Designing a minibinder against a DUF4404 domain-containing protein from Chloroflexota

Target sequence: MEKNELHDLLNQLHQEIKKTKEVDDKGLALLRDLEADIAALLDRSDETFEPVKSSVFKNMSDTIVHFEVTHPTLTDQVTKISDILSGAGI

Starting binder sequence: SISLIRLYRELVKEINNGDIEEIERIIEQFLKIAEGASDPGIELAIYLVERLMERVKDEKIKEKLEKLEKELENI

Backbone model:
Amino acid sequence: MEKNELHDLLNQLHQEIKKTKEVDDKGLALLRDLEADIAALLDRSDETFEPVKSSVFKNMSDTIVHFEVTHPTLTDQVTKISDILSGAGI
Amino acid sequence: SISLIRLYRELVKEINNGDIEEIERIIEQFLKIAEGASDPGIELAIYLVERLMERVKDEKIKEKLEKLEKELENI
């Protein structure tokens, strides 16, 4: 089921966030917002096709810009999740 | 499927490389995807272009991004 794939990717991203070291105050705020978004996404029902809030994608893009040079694994994981969420149609 | 965020990452890369032909190709893809998006998707597209314009110093590339933003605003 697609829920298992997205769920696995969200959990993987959550674990990557926990491993992220040497983070400035702006990065910490971004990661906290991203963790909140992950929790909300994990609580969604498969049967309810509610649009993902644009704020989730804005937070993901800000995270990518902030971390892509120093933490490429984190940004790759965020990008993969954004692809899946966008593939369902924005 | 190609997402606006993946195209955004590619655009950042090619802006850093200075590859004008690739920048134009990616801009065309970006606009095409945004034209098929919901209102929140178009809002995201505009947000991303504004973030790019903050980073870019090359006048020719800025002009292309300003044109893209105007096209997005007219969807």

All structures and changes in binding described here came from prediction, not from measurement.

1. The first candidate, Y47F, was expected to be a far weaker binder than the starting design. In the binder's third helix, Y47 had rested against target K58 and D62 and hydrogen-bonded to D62. Phenylalanine keeps the ring but lacks the hydroxyl, and the candidate could not be placed reliably on the target, suggesting that the hydrogen bond mattered.

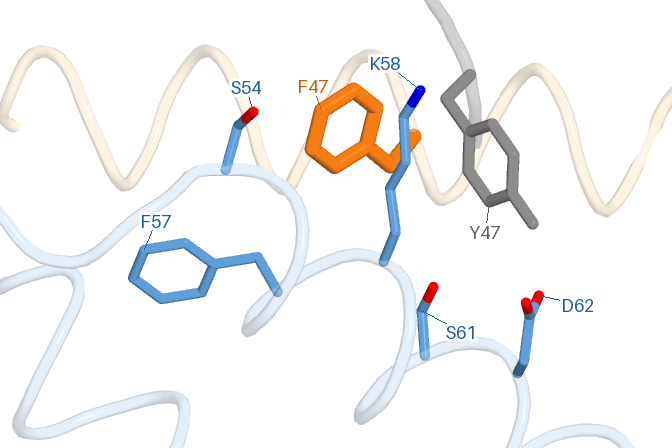
Y47F near target K58, S61 and D62, with the old side chain gray, the new one orange and target residues blue. In every panel, a dashed line is a polar contact in that particular model; the text goes by what most predictions agree on, which may be fewer bonds.

2. S1H/Y8M was predicted to be neutral and was not kept. Binder S1, in the opening loop, had only grazed target D83 and G87, and histidine found no lasting contact. In the first helix, methionine retained Y8's contact with target V65 and added S61 and I64. Contacts elsewhere were both gained and lost, perhaps cancelling out.

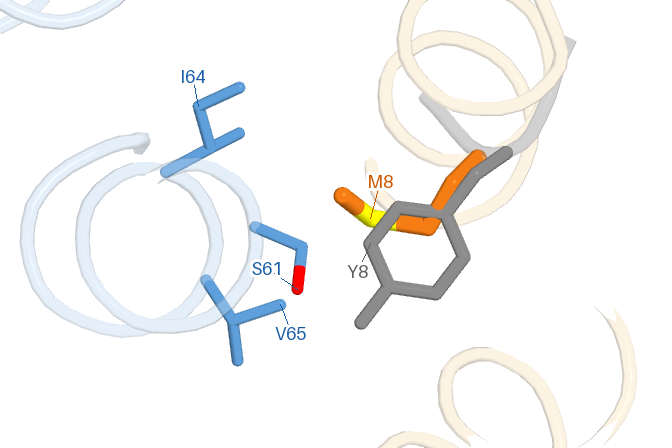
Y8M beside target S61, I64 and V65.

3. R6E/L44M was computed to be highly unfavorable, and its binding mode was uncertain. Binder R6, in the first helix, had touched target T79 and formed a salt bridge with D83, which glutamate would probably repel. Binder L44, in the third helix, had sat against target F57 and K58. Either mutation could have been responsible.

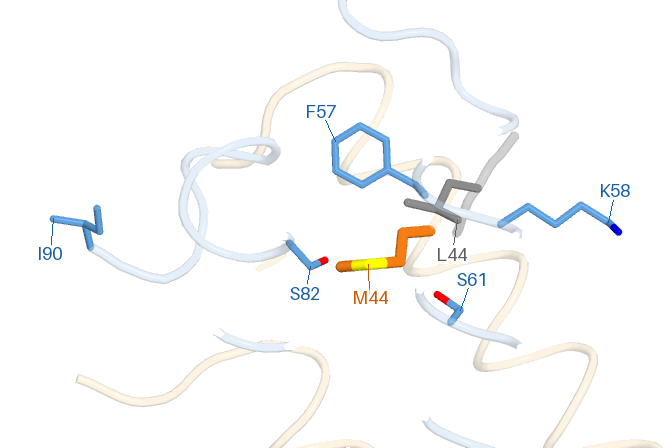
L44M among target F57, K58, S61, S82 and I90.

4. R9L/S38L gave a much poorer predicted binder, with no well-defined complex. From the first helix, binder R9 had lain along target I64, T75 and T79, forming a salt bridge with D76 and a hydrogen bond with T79. Leucine can make neither polar link. The binder's loop residue S38 had no stable target contact, although its replacement may also have contributed.

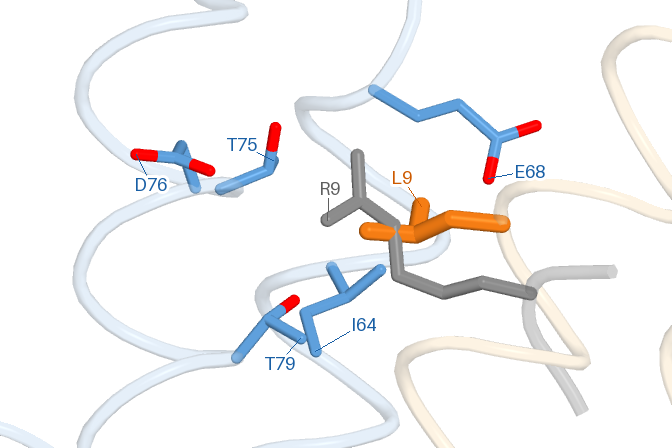
R9L with target I64, E68, T75, D76 and T79.

5. S3A was predicted to be severely damaging. Binder S3, in the opening loop, had hydrogen-bonded to target D83. Alanine removes only the hydroxyl, yet the binder's placement became unreliable, so this small polar contact probably helped anchor the start of the chain.

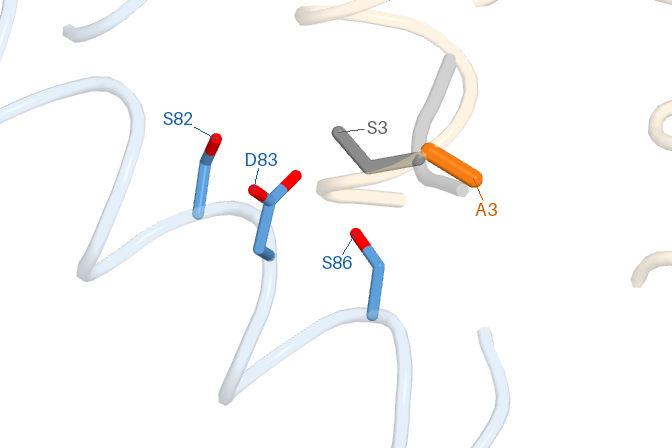
S3A laid onto the earlier design's pose, near target S82, D83 and S86.

6. L44W/Y47F was predicted to be strongly deleterious, and no convincing complex emerged. Tryptophan may have been too bulky for leucine's place against target F57 and K58. However, losing the Y47 hydroxyl had been enough for a large setback in candidate 1, so the effect of tryptophan remained unknown.

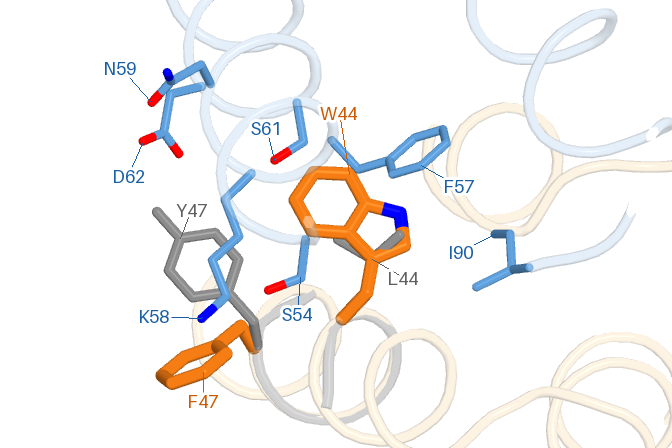
L44W/Y47F superimposed on the earlier design's pose, with target F57, K58, S61 and D62.

7. With Y47F/L48I, the design was expected to be a much weaker binder. Binder L48, in the third helix, had only brushed target S61. Putting a β-branched isoleucine there did not make up for removing the neighboring hydroxyl that bonded to target D62, and the interface was left unresolved.

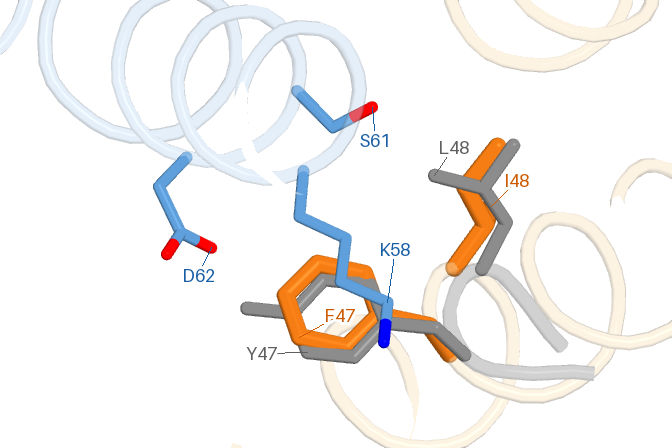
Y47F/L48I facing target K58, S61 and D62.

8. R9N/S38I was computed to be very unfavorable, with no dependable placement. Asparagine can form hydrogen bonds, but it is short and uncharged and cannot replace the salt bridge from binder R9 to target D76. As in candidate 4, the accompanying loop mutation prevented a clean attribution.

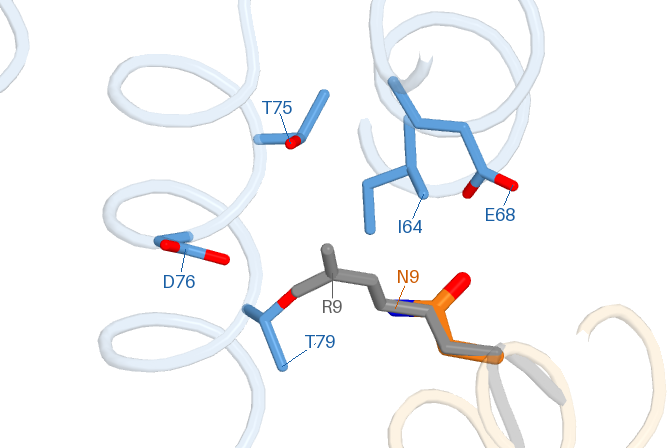
R9N overlaid on the earlier design's pose, near target I64, D76 and T79.

9. The charge reversal E43K produced a far poorer predicted binder. In the third helix, binder E43 had hydrogen-bonded to target S54 and formed a salt bridge with K58. Lysine would put two positive charges together, a plausible reason why no clear bound arrangement was found.

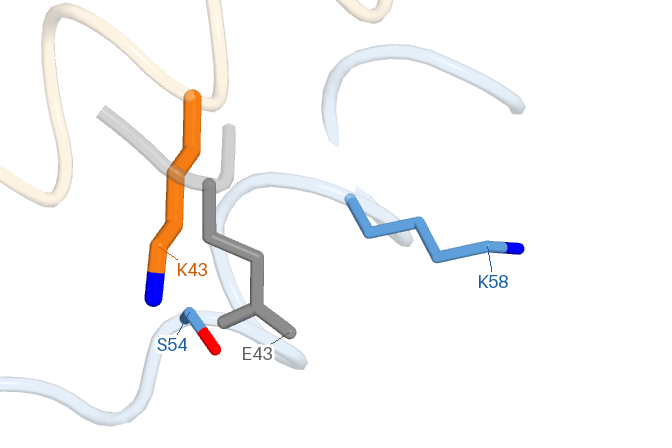
E43K beside target S54 and K58.

10. Y8V/Y47L was predicted to be highly damaging and left the binding mode in doubt. Valine shortened the binder side chain that had reached target V65, while leucine removed both the ring lying against target K58 and the hydroxyl bonded to D62. The latter loss fitted the Y47F result, though the two mutations were not separated.

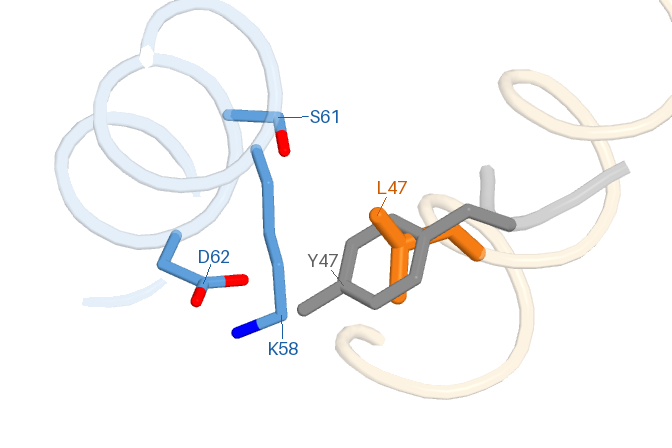
Y47L near target K58, S61 and D62.

11. R9H was predicted to be severely deleterious, with no trustworthy complex. This single mutation isolated binder position 9. Histidine is shorter than arginine and mostly uncharged at neutral pH, so it probably lacked both the reach across target I64, T75 and T79 and the charge to pair with D76.

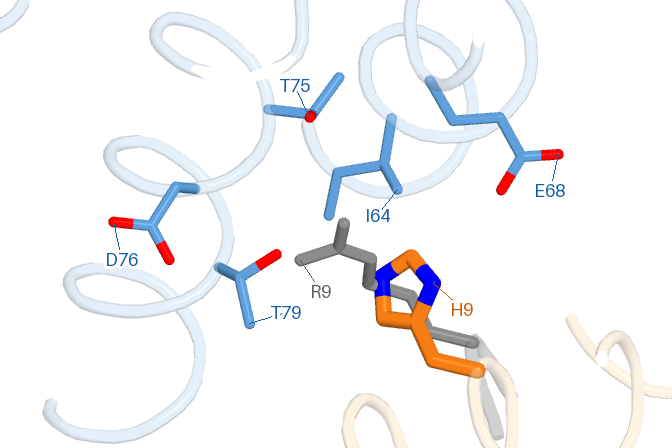
R9H among target I64, E68, T75, D76 and T79.

12. L48M was expected to be a far stronger binder and replaced the starting sequence as the best design so far. Where leucine had scarcely reached target S61, methionine packed against it, presumably helped by its longer, flexible side chain. Binder R9 gained packing with target E68 and D76 but lost its hydrogen bond to T79. Binder I5 traded target F57 for T79, and binder E43 lost its hydrogen bond to target S54. The gain may therefore reflect a broader resettling of the interface.

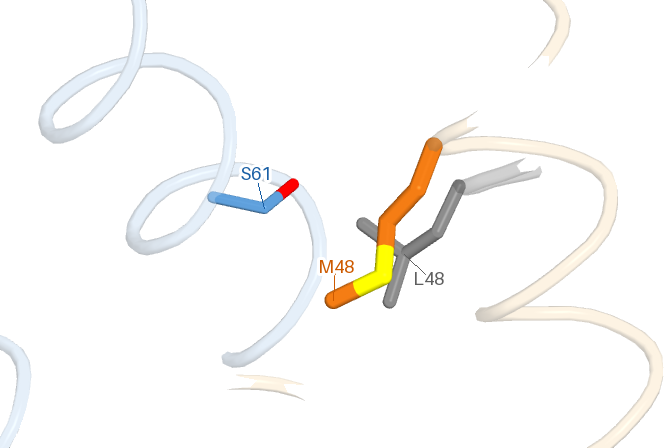
L48M next to target S61.

13. S3A/Y47N, added to the design carrying M48, was computed to be strongly unfavorable. It removed the binder hydroxyls that had bonded to target D83 and D62, and the complex became ill defined. Each hydroxyl had already appeared important in the starting design.

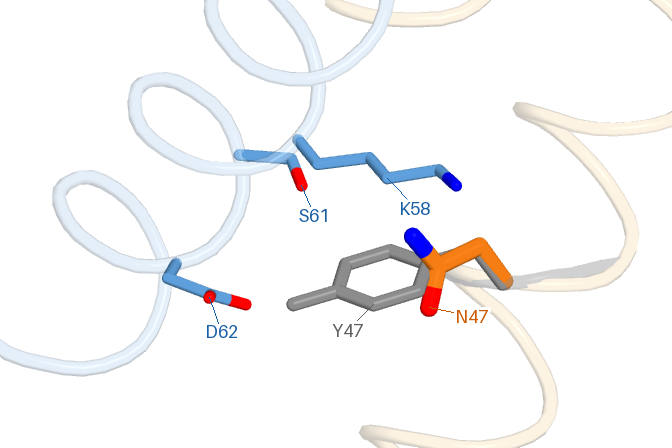
Y47N laid onto the earlier design's pose, with target K58, S61 and D62.

14. P40N was predicted to be tolerated, with essentially no change, and was not adopted. Neither proline nor asparagine at this position in the binder's third helix held a steady target contact. Binder K13 lost its packing and salt bridge with target E68, suggesting that this pairing was dispensable.

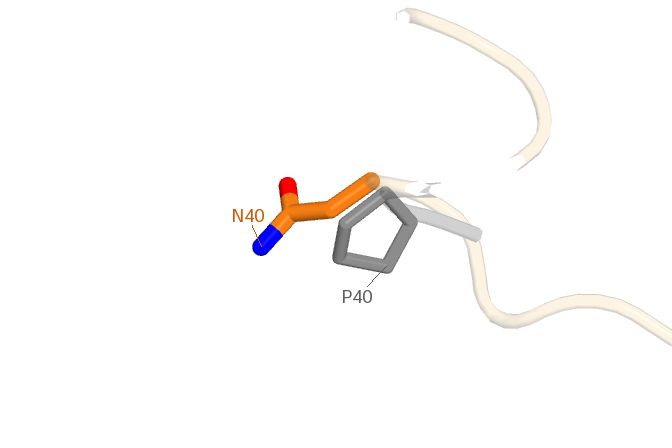
P40N, with no target residue close enough to be drawn.

15. Y47N alone made a much poorer predicted binder than the best design so far, and its position on the target was unclear. Although asparagine can donate a hydrogen bond, it was probably too short to reach target D62 or cover K58. Together with Y47F, this suggested a need for a hydrogen-bond donor held at tyrosine's length.

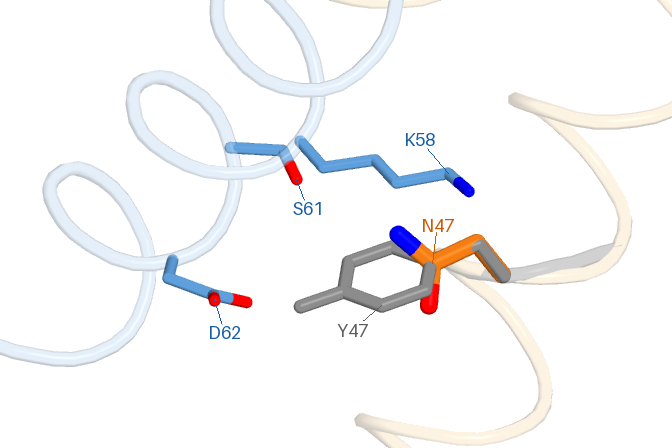
Y47N superimposed on the earlier design's pose, beside target K58, S61 and D62.

16. R9I/R55M was predicted to be very damaging, and no reliable interface was obtained. In the best design so far, binder R9 formed salt bridges with target E68 and D76 and a hydrogen bond with T75, none of which isoleucine can supply. Binder R55, in the third helix, had leaned on target V65, and its share of the loss was unknown.

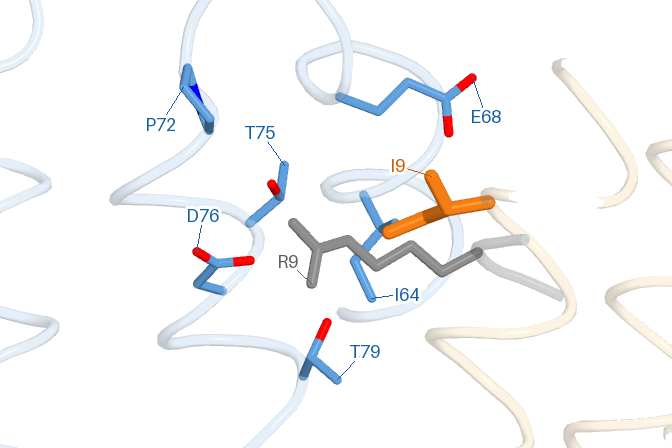
R9I near target E68, P72, T75 and D76.

17. R6T/Y8N was expected to be a weaker binder. Threonine hydrogen-bonded to target D83 but gave up arginine's salt bridge there and its packing against T79. Asparagine only skimmed target S61 and V65, where the tyrosine had packed. Both losses could have contributed, and renewed contact between binder R9 and target T79 did not compensate.

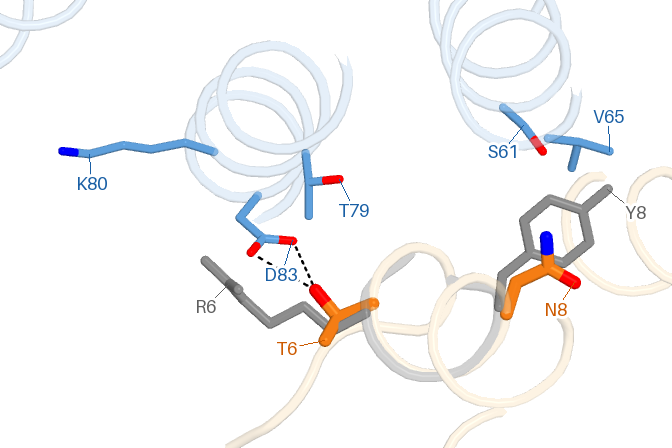
R6T/Y8N with target S61, V65, T79, K80 and D83.

18. L44M/Y47N was computed to be highly unfavorable, without a settled binding mode. Y47N alone had caused a similarly large drop, probably by giving up contacts with target K58 and D62. Whether methionine could replace binder L44 against target F57 therefore stayed open.

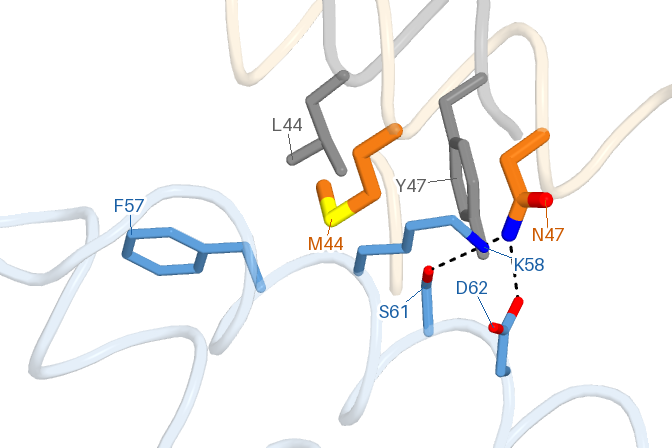
L44M/Y47N facing target F57, K58, S61 and D62.

19. I5V/P40N was predicted to be beneficial, and both mutations were kept. In the first helix, binder I5 had contacted target S61, I64, T79 and S82. The smaller valine kept T79 and S82 and added D83, while binder N40 just grazed target I90. Binder Y8 shifted from target V65 to I64, and binder R9 gained a hydrogen bond to the backbone of target P72. Since P40N alone had been neutral, valine was the likelier contributor, perhaps by letting the helix sit differently, though the mutations may have cooperated.

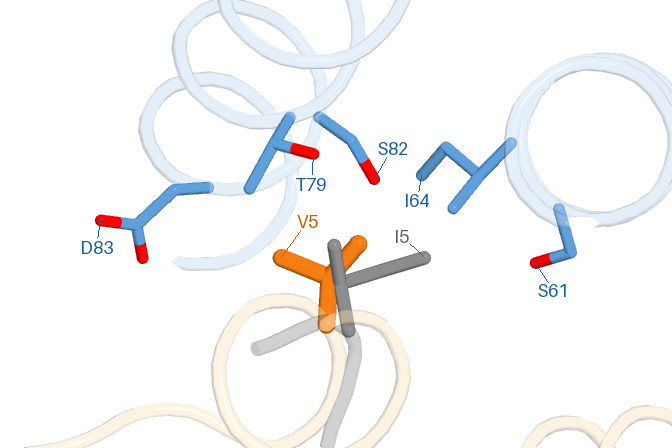
I5V among target S61, I64, T79, S82 and D83.

The best design overall carried I5V/P40N/L48M and was a far better predicted binder than the start.

Final binder sequence: SISLVRLYRELVKEINNGDIEEIERIIEQFLKIAEGASDNGIELAIYMVERLMERVKDEKIKEKLEKLEKELENI

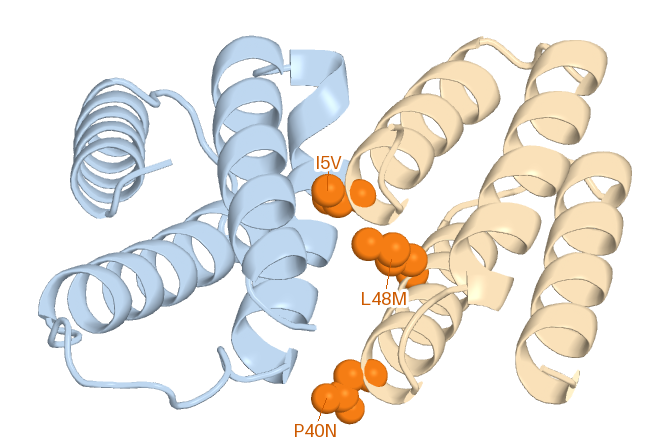
The whole final complex, with the target pale blue, the binder pale orange and the side chains changed by I5V/P40N/L48M as orange spheres.

For this target, the predictions favored a binder whose first and third helices met charged residues with complementary side chains. They favored arginine at binder position 9 for target E68 and D76, glutamate at 43 for target K58, and tyrosine at 47 to lie against target K58 and hydrogen-bond to D62. Target D83 was best served by serine at binder position 3 and probably arginine at 6.

Among these polar anchors, the predictions favored well-fitted packing: methionine at binder position 48 against target S61 and, alongside N40, a small valine at 5 against target T79 and S82. Binder L44 remained against target F57, although its replacements were never tested alone, and binder position 8 appeared to suit a large side chain such as tyrosine or methionine. On the binder, they argued against removing the hydroxyl at 3 or 47, reversing the charge at 43, and shortening the side chain at 9 or 47.